# Designing a minibinder against a pyridoxamine 5'-phosphate oxidase-related FMN-binding protein

The starting design is a 70-residue helical minibinder that lays its second and third helices against the target, a pyridoxamine 5'-phosphate oxidase-related FMN-binding protein. All structures and outcomes here are model predictions, untested by experiment.

Target sequence: MSTTAFRGAWTEAEVDAFLREVTIPVRLATRRPDGSPWLVTLWYRYRDGAFECATGANADVVRFLRGDPEVAFDVSTNRPPYRGVRGNGTASLSPDRGKATLRDLIERYLDGTDSPLAERLLDDDREEVRIRVEPAVIHSWDYTERMSAPRSDERGDGEGGSGAGDDGSGPGDGGDANDEAG

Starting binder sequence: SDLDEVFDAMLEALEKLDKDNSKSFADAYDKLMSFKDFARNNEDDPELREEFLEYARKFLEKVVKEYEKS

This is the structural model for those sequences.
């Protein structure tokens, strides 16, 4: 049972489906020890209402999260149609025992574990840390219909789309969490 | 950095192919961006960076071959 607040275009189930469907990495905003923001991009799996990532134990992001576990995140398309999720939450760290999280990420983002890349990632001399991000708020947007919809005046200058109606859900404008609860 | 330049060249090559084909390359862009970003996260491991570059190069070759078959 998730305690996450879902705002914007999608229900919890639709967010879950999106995050399982796409192989876009999560962008994670963190704090450096001096308080300045830092952005890192990580592979993730979305499981039990949380993002789970893996990275080397010596990565800077692990050190940053030990100092300050509050994060923001984004998973969104880089090309039209624009859709995605963003939000904030709390990270926790644990050893990635047996590299189980990393192995799942390799299956999700690579073509299996046989490549030299996968072998290097799974090398025993690399110690892996699991990062679990539990969202407090997830805000979603989906401009698929707006980007493909015909003009609302129906005059038919031809945009090439066979659109459906617009749905009025606005994206947040970047990091904004509010205006209507999300 | 030299890593950024190599990945940017791959993305530019994909963009030129995509100019006449509006749909089939979106996933390829996302994958190449992912490889670039993950390689950046591990910049202190030269062997891993080389493996990301080689993986990305092979992936792009597959995309080009599929385009040429169409």
């Amino acid at each position: 049972m998730s305690t996450t607040a879902f705002r914007g275009a999608w229900t919890e189930a639709e967010v879950d489906a999106f995050l399982r469907e796409v192989t876009i990495p999560v962008r994670l905003a963190t704090r450096r020890p001096d308080g300045s923001p830092w952005l890192v991009t990580l592979w993730y799996r979305y499981r039990d209402g949380a993002f789970e990532c893996a990275t080397g134990a010596n990565a800077d992001v692990v050190r940053f999260l030990r100092g300050d576990p509050e994060v923001a995140f984004d998973v969104s398309t880089n090309r039209p149609p624009y859709r995605g999720v963003r939000g904030n939450g709390t990270a926790s760290l644990s050893p990635d025992r047996g590299k189980a999280t990393l192995r799942d990420l390799i299956e999700r983002y690579l073509d299996g574990t046989d490549s030299p890349l996968a072998e290097r990632l799974l090398d025993d001399d690399r110690e892996e840390v699991r990062i679990r991000v539990e969202p407090a708020v997830i805000h979603s947007w989906d401009y698929t219909e707006r980007m493909s919809a015909p003009r609302s005046d129906e005059r038919g200058d031809g945009e090439g789309g066979s659109g459906a109606g617009d749905d009025g859900s606005g994206p947040g404008d970047g990091g904004d969490a509010n205006d209507e609860a999300g | 950095s030299d890593l950024d330049e190599v990945f940017d060249a791959m993305l530019e090559a994909l963009e030129k192919l995509d100019k006449d084909n509006s749909k089939s390359f979106a996933d390829a862009y996302d994958k190449l961006m992912s490889f670039k970003d993950f390689a950046r996260n591990n910049e202190d491991d030269p062997e891993l960076r080389e493996e990301f570059l080689e993986y990305a190069r092979k992936f792009l070759e597959k995309v080009v071959k599929e385009y040429e078959k169409s």

The binder's Phe35, Phe38, Leu48, Phe52 and Tyr55 cover a hydrophobic patch formed by the target's Trp43, Leu110, Leu117 and Leu121. Around it, acidic binder residues pair with the target's Arg79, Arg120 and Arg126. Each mutant is made from the running best, initially this design, and compared with it.

## Mutant 1

Carrying Phe38 to Val, Leu48 to Gln and Tyr55 to Ile, the binder is predicted to bind far more weakly. No reliable placement on the target emerges.

Previously, Phe38 lay against the target's Trp43 and Leu121, and Leu48 against its Arg120 and Leu121. Tyr55 covered target Leu110, Ser115 and Leu117 and hydrogen-bonded to Asp111. Smaller or more polar replacements probably leave the hydrophobic patch poorly covered, though their separate effects are unknown. The starting design remains the running best.

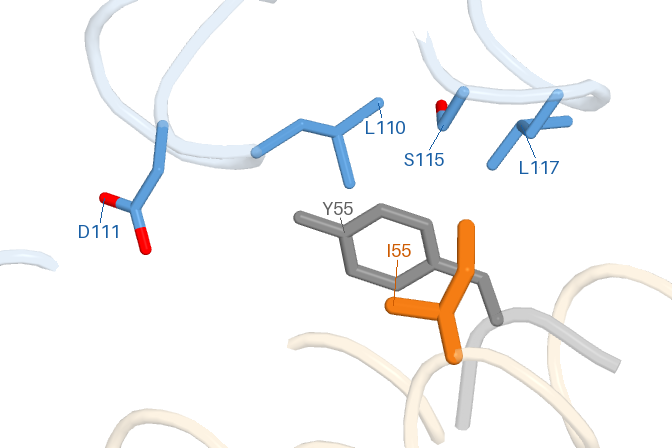
Tyr55 to Ile beside target Leu110, Asp111, Ser115 and Leu117, with the old side chain gray, the new one orange and target residues blue. Each close-up shows one of several predicted models, with close polar atoms joined by dashes; a bond that most other predictions lack is treated as absent in the text.

## Mutant 2

The predicted outcome of Phe38 to Leu, Glu51 to Asp and Tyr67 to Glu is improved engagement of the target.

On helix 2, Leu38 keeps the contact with target Trp43 and exchanges Leu121 for Thr41. On helix 3, Asp51 still touches target Pro116 and Leu117 and adds a salt bridge to Arg120, which the shorter acid may be better placed to meet. Position 67 stays outside the interface. Elsewhere, binder Lys31 reaches target Thr23, while binder Lys62 loses its salt bridge to target Asp111. All three substitutions are carried forward and share the credit.

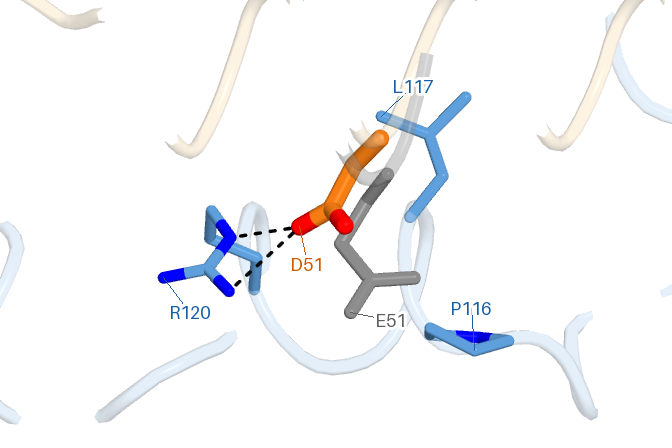
Glu51 to Asp beside target Pro116, Leu117 and Arg120.

## Mutant 3

The modeled complex suggests that Lys36 to Arg tightens binding.

Neither side chain at this helix 2 position makes a lasting target contact. Binder Met33 now rests against target Asn78, so the effect may be indirect, but the contacts offer no clear explanation. Arg36 joins the running best.

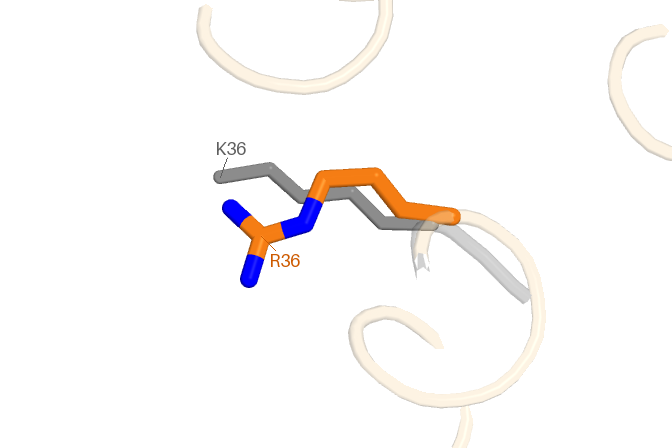
Lys36 to Arg, with no target residue near enough to draw.

## Mutant 4

With Glu47 to Asp, the binder is essentially unchanged in predicted binding.

The shorter side chain on helix 3 still touches target Arg120 but gives up the salt bridge. That bridge appears dispensable, perhaps because binder Asp51 also pairs with this arginine. The substitution is not kept here.

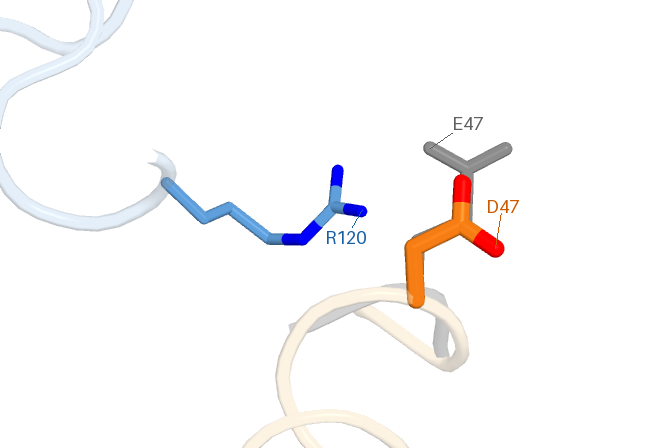
Glu47 to Asp beside target Arg120.

## Mutant 5

The computed outcome of Ser24 to Lys is no appreciable change in engagement.

Position 24, on helix 2, has no persistent target contact as either residue, so the added positive charge has no evident partner. The running best keeps Ser24.

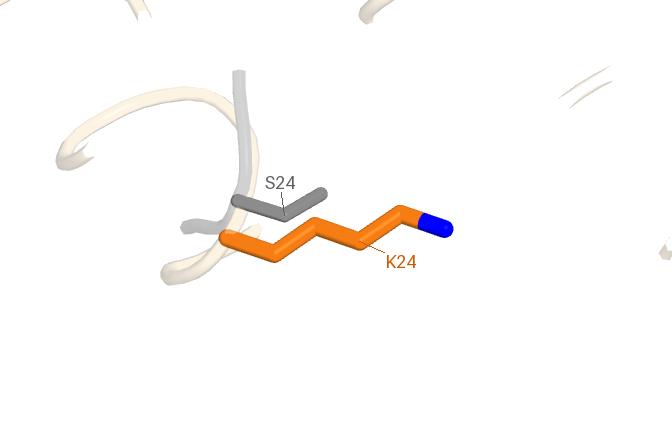
Ser24 to Lys, with no target residue within drawing distance.

## Mutant 6

The model suggests that Asp2 to Asn, Asp18 to Glu, Glu47 to Asp and Phe52 to Ala together strengthen binding.

Position 2 stays clear of the target, and Glu18, in a loop, preserves the salt bridge to target Arg79. Asp47 again loses its bridge to target Arg120. Phe52 touched target Trp43 and Leu117, whereas Ala52 reaches only Leu117.

Neighboring contacts also change. Binder Leu38 gains target Leu117 and loses Leu42, and binder Phe35 leaves target Trp43. Binder Ser34 now hydrogen-bonds to that tryptophan through its backbone and touches target Tyr109. Removing the bulky ring may let the helices settle differently, although Ala52 is not tested alone. All four substitutions are retained.

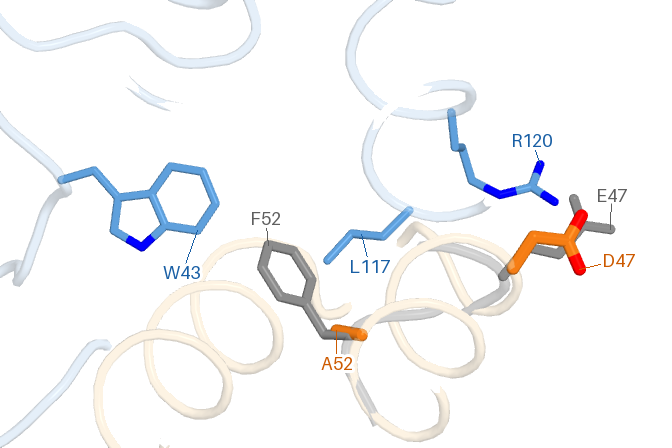
Phe52 to Ala and Glu47 to Asp beside target Trp43, Leu117 and Arg120.

## Mutant 7

Bearing Ala26 to Asn and Tyr55 to Phe, the binder is expected to bind more tightly.

Ala26 made no steady contact, but Asn26 lies against target Arg79 and hydrogen-bonds to it, a natural role for an amide. Phe55 keeps the ring's contacts with target Leu110, Ser115 and Leu117, while losing the hydrogen bond that Tyr55 had come to make with the Leu110 backbone. The ring thus seems to matter more than the hydroxyl. Either substitution could supply the gain, and both enter the running best.

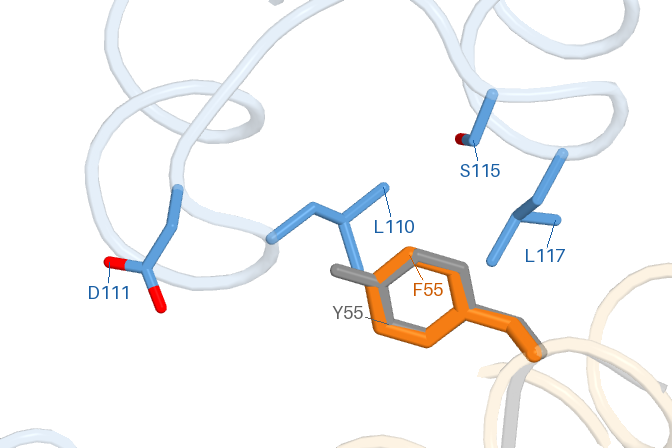
Tyr55 to Phe beside target Leu110, Asp111, Ser115 and Leu117.

## Mutant 8

The predicted result of Asn26 to Glu, Tyr29 to Asn, Leu48 to Trp and Asp51 to Gln is a large loss of engagement. The model cannot place this binder with confidence.

Asn26 and Tyr29 had met the target's Arg79 loop, and Leu48 had nestled among its Leu117, Arg120, Leu121 and Arg126. Tryptophan may crowd that site, and neutral Gln51 cannot replace the salt bridge to target Arg120. The causes cannot be separated, and the mutant is discarded.

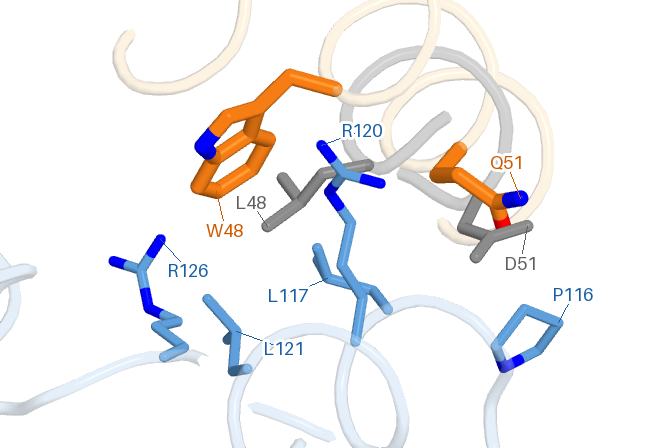
Leu48 to Trp and Asp51 to Gln beside target Pro116, Leu117, Arg120, Leu121 and Arg126.

## Mutant 9

The modeled complex suggests that Ser24 to Lys, now made in the current running best, leaves binding about the same.

Position 24 still makes no regular contact with the target, and serine stays.

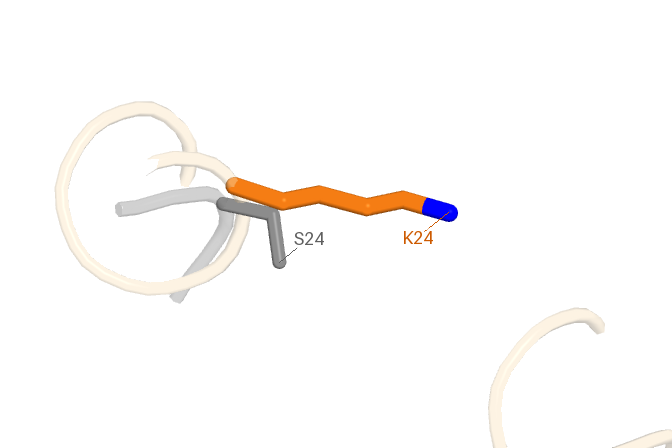
Ser24 to Lys, with no target residue close enough to appear.

## Mutant 10

Carrying Ser24 to Lys, Asp37 to Ala and Lys69 to Ser, the binder is much the same in predicted affinity.

Positions 24 and 69 lie outside the interface. Ala37, on helix 2, touches target Thr41 as Asp37 did, which suggests that this contact needs no carboxylate. None of the three is kept.

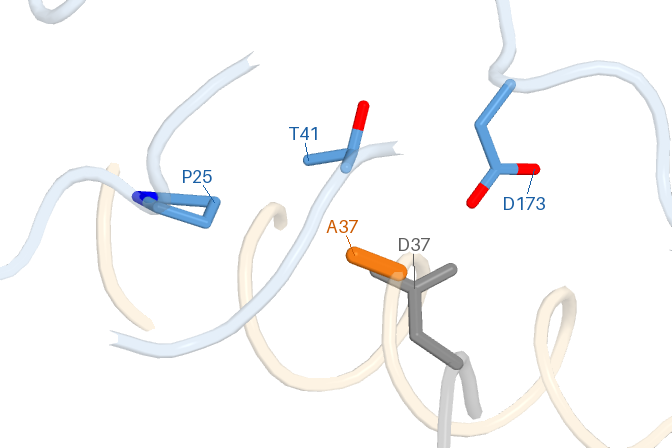
Asp37 to Ala near target Pro25 and Thr41.

## Mutant 11

The computed outcome of Ser34 to Ala is little change in engagement.

The binder shifts on the target, yet Ala34 retains the contacts with target Pro25 and Tyr109 and the hydrogen bond to Trp43. That bond uses the binder's backbone, which probably explains why the hydroxyl is expendable. The running best is unchanged.

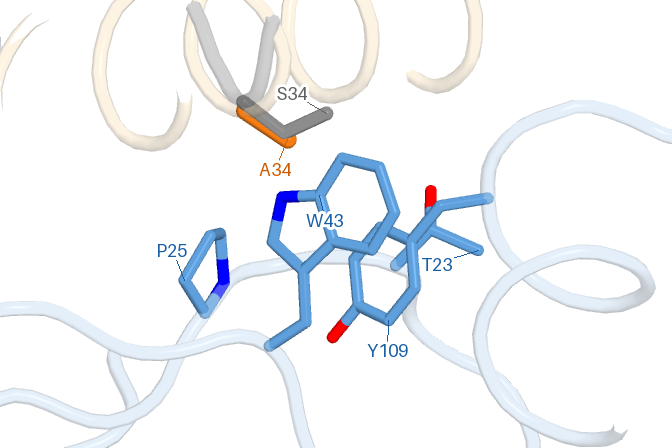
Ser34 to Ala beside target Thr23, Pro25, Trp43 and Tyr109.

## Mutant 12

The model suggests that Phe25 to Tyr and Leu48 to Tyr greatly loosen binding.

Tyr25, on helix 2, lies against target Arg79 just as Phe25 did. Tyr48 gains a hydrogen bond to the backbone of target Arg120 but loses Leu117. Binder Ser34 also loses its bond to target Trp43, binder Asp45 its bridge to target Arg126, and binder Asp51 its packing against target Arg120. The larger residue at 48 plausibly disturbs the fit, though Tyr25 may contribute. Neither is kept.

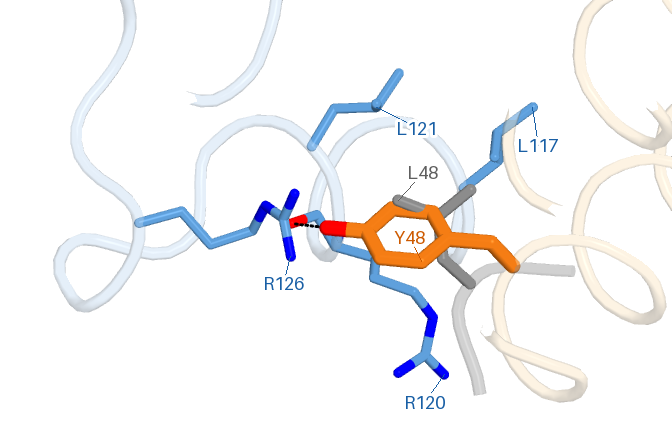
Leu48 to Tyr beside target Leu117, Arg120, Leu121 and Arg126.

## Mutant 13

With Phe25 to Met, Leu38 to Phe, Asp47 to Val and Asp51 to Ile, the binder is severely impaired in predicted binding.

Phe38 meets the same target residues as Leu38: Trp43, Leu117 and Leu121. Met25, however, leaves target Arg79, and both Val47 and Ile51 lose target Arg120. Binder Asp45 picks up a bridge to that arginine, but binder Asn21 and Ser34 lose their hydrogen bonds to target Pro80 and Trp43. Weaker contact with the arginines at both edges is a plausible cause. The running best stands.

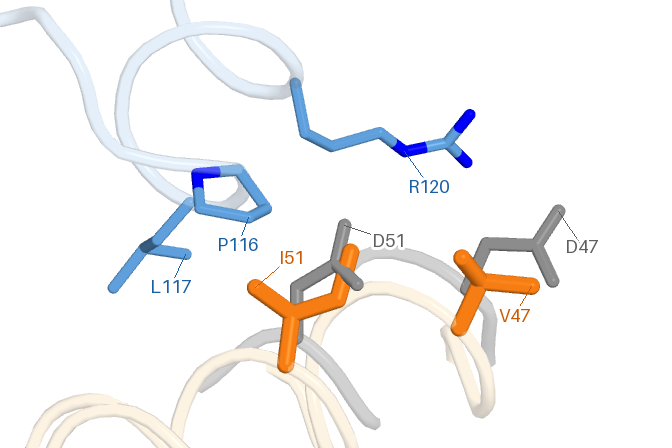
Asp51 to Ile and Asp47 to Val beside target Pro116, Leu117 and Arg120.

## Mutant 14

The predicted outcome of Glu15 to Gln, Phe25 to His and Ser34 to Asp is a steep decline in engagement.

Glu15, on helix 1, only grazed target Arg79, and neither Gln15 nor His25 holds it. Asp34 keeps target Pro25 but loses Tyr109 and the bond to Trp43. Since serine and alanine both fit here, a charge may be unwelcome so near these rings. The binder shifts, and although its Asp30 now pairs with target Arg79, its Glu18 no longer does. The mutant is set aside.

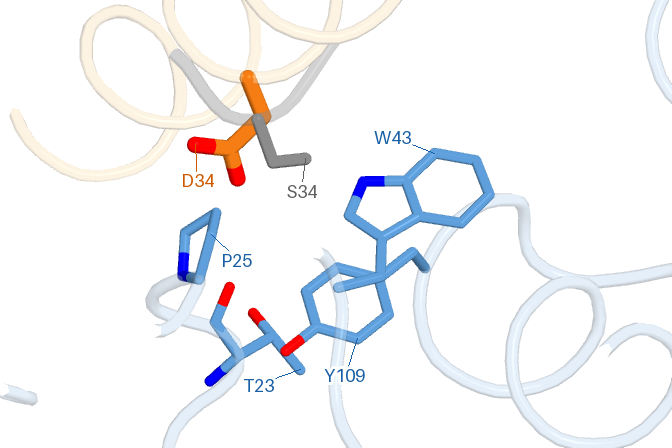
Ser34 to Asp beside target Thr23, Pro25, Trp43 and Tyr109.

## Mutant 15

The modeled complex suggests that Glu18 to Leu, Asp51 to Glu and Phe55 to His weaken binding greatly.

Leu18 cannot form the salt bridge to target Arg79. Glu51 keeps its charge but misses target Arg120, as it did in the starting design. The more polar His55 retains target Leu110 and Leu117 but loses Ser115. Binder Asp20 and Asp45 form new bridges to the two arginines, apparently too little to compensate, and binder Asn21 and Asn26 lose hydrogen bonds to the target's Arg79 loop. These substitutions are dropped.

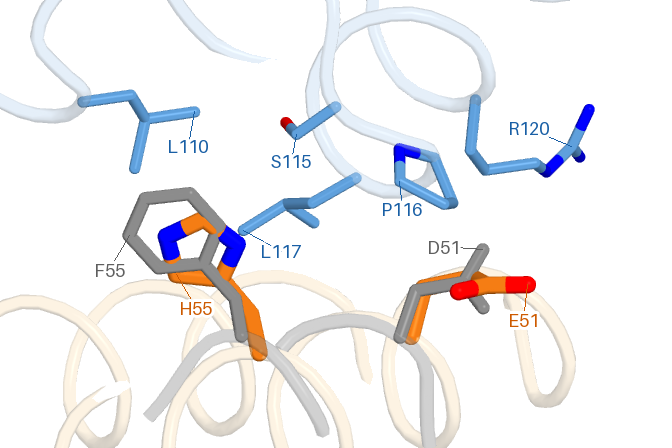
Asp51 to Glu and Phe55 to His beside target Leu110, Ser115, Pro116, Leu117 and Arg120.

## The final design

The best design overall is mutant 7, which also carries the substitutions of mutants 2, 3 and 6. It is predicted to bind far better than the starting design, with a confidently modeled interface.

Final binder sequence: SNLDEVFDAMLEALEKLEKDNSKSFNDAYDKLMSFRDLARNNEDDPDLREDALEFARKFLEKVVKEEEKS

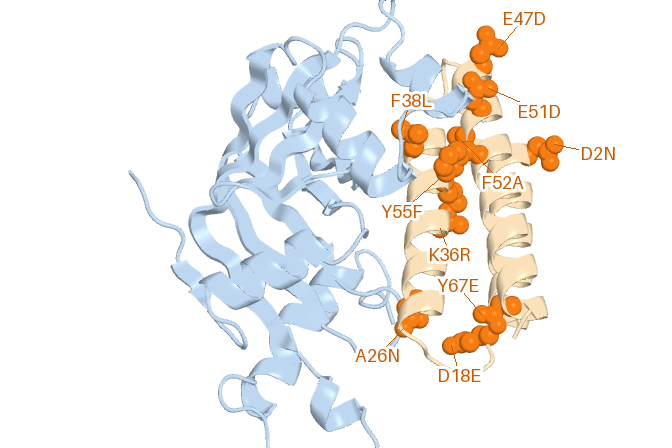
The final complex, with the target pale blue, the binder pale orange and side chains that differ from the start shown as orange spheres.

## What the target wants from a binder

The predictions favor a close-fitting hydrophobic center over the target's Trp43, Leu110, Leu117 and Leu121, supplied by binder Phe35, Leu38, Leu48, Ala52 and Phe55. More bulk is not necessarily better: alanine suffices at 52, and a small uncharged residue suits 34.

At the edges, they favor partners for the target's arginines. Binder Asp51 pairs with target Arg120, and binder Asp45 with target Arg126. Binder Glu18, Phe25, Asn26 and Tyr29 surround target Arg79 with an acid, an amide and aromatic rings. Binder positions 24, 37 and 69 appear tolerant, as does either acid at 47.

The predictions argue against large aromatics or glutamine at 48, a charge at 34, and replacing Phe25 or Asp51. Each warning comes from mutants with several substitutions, so it is less certain than a result from one substitution alone.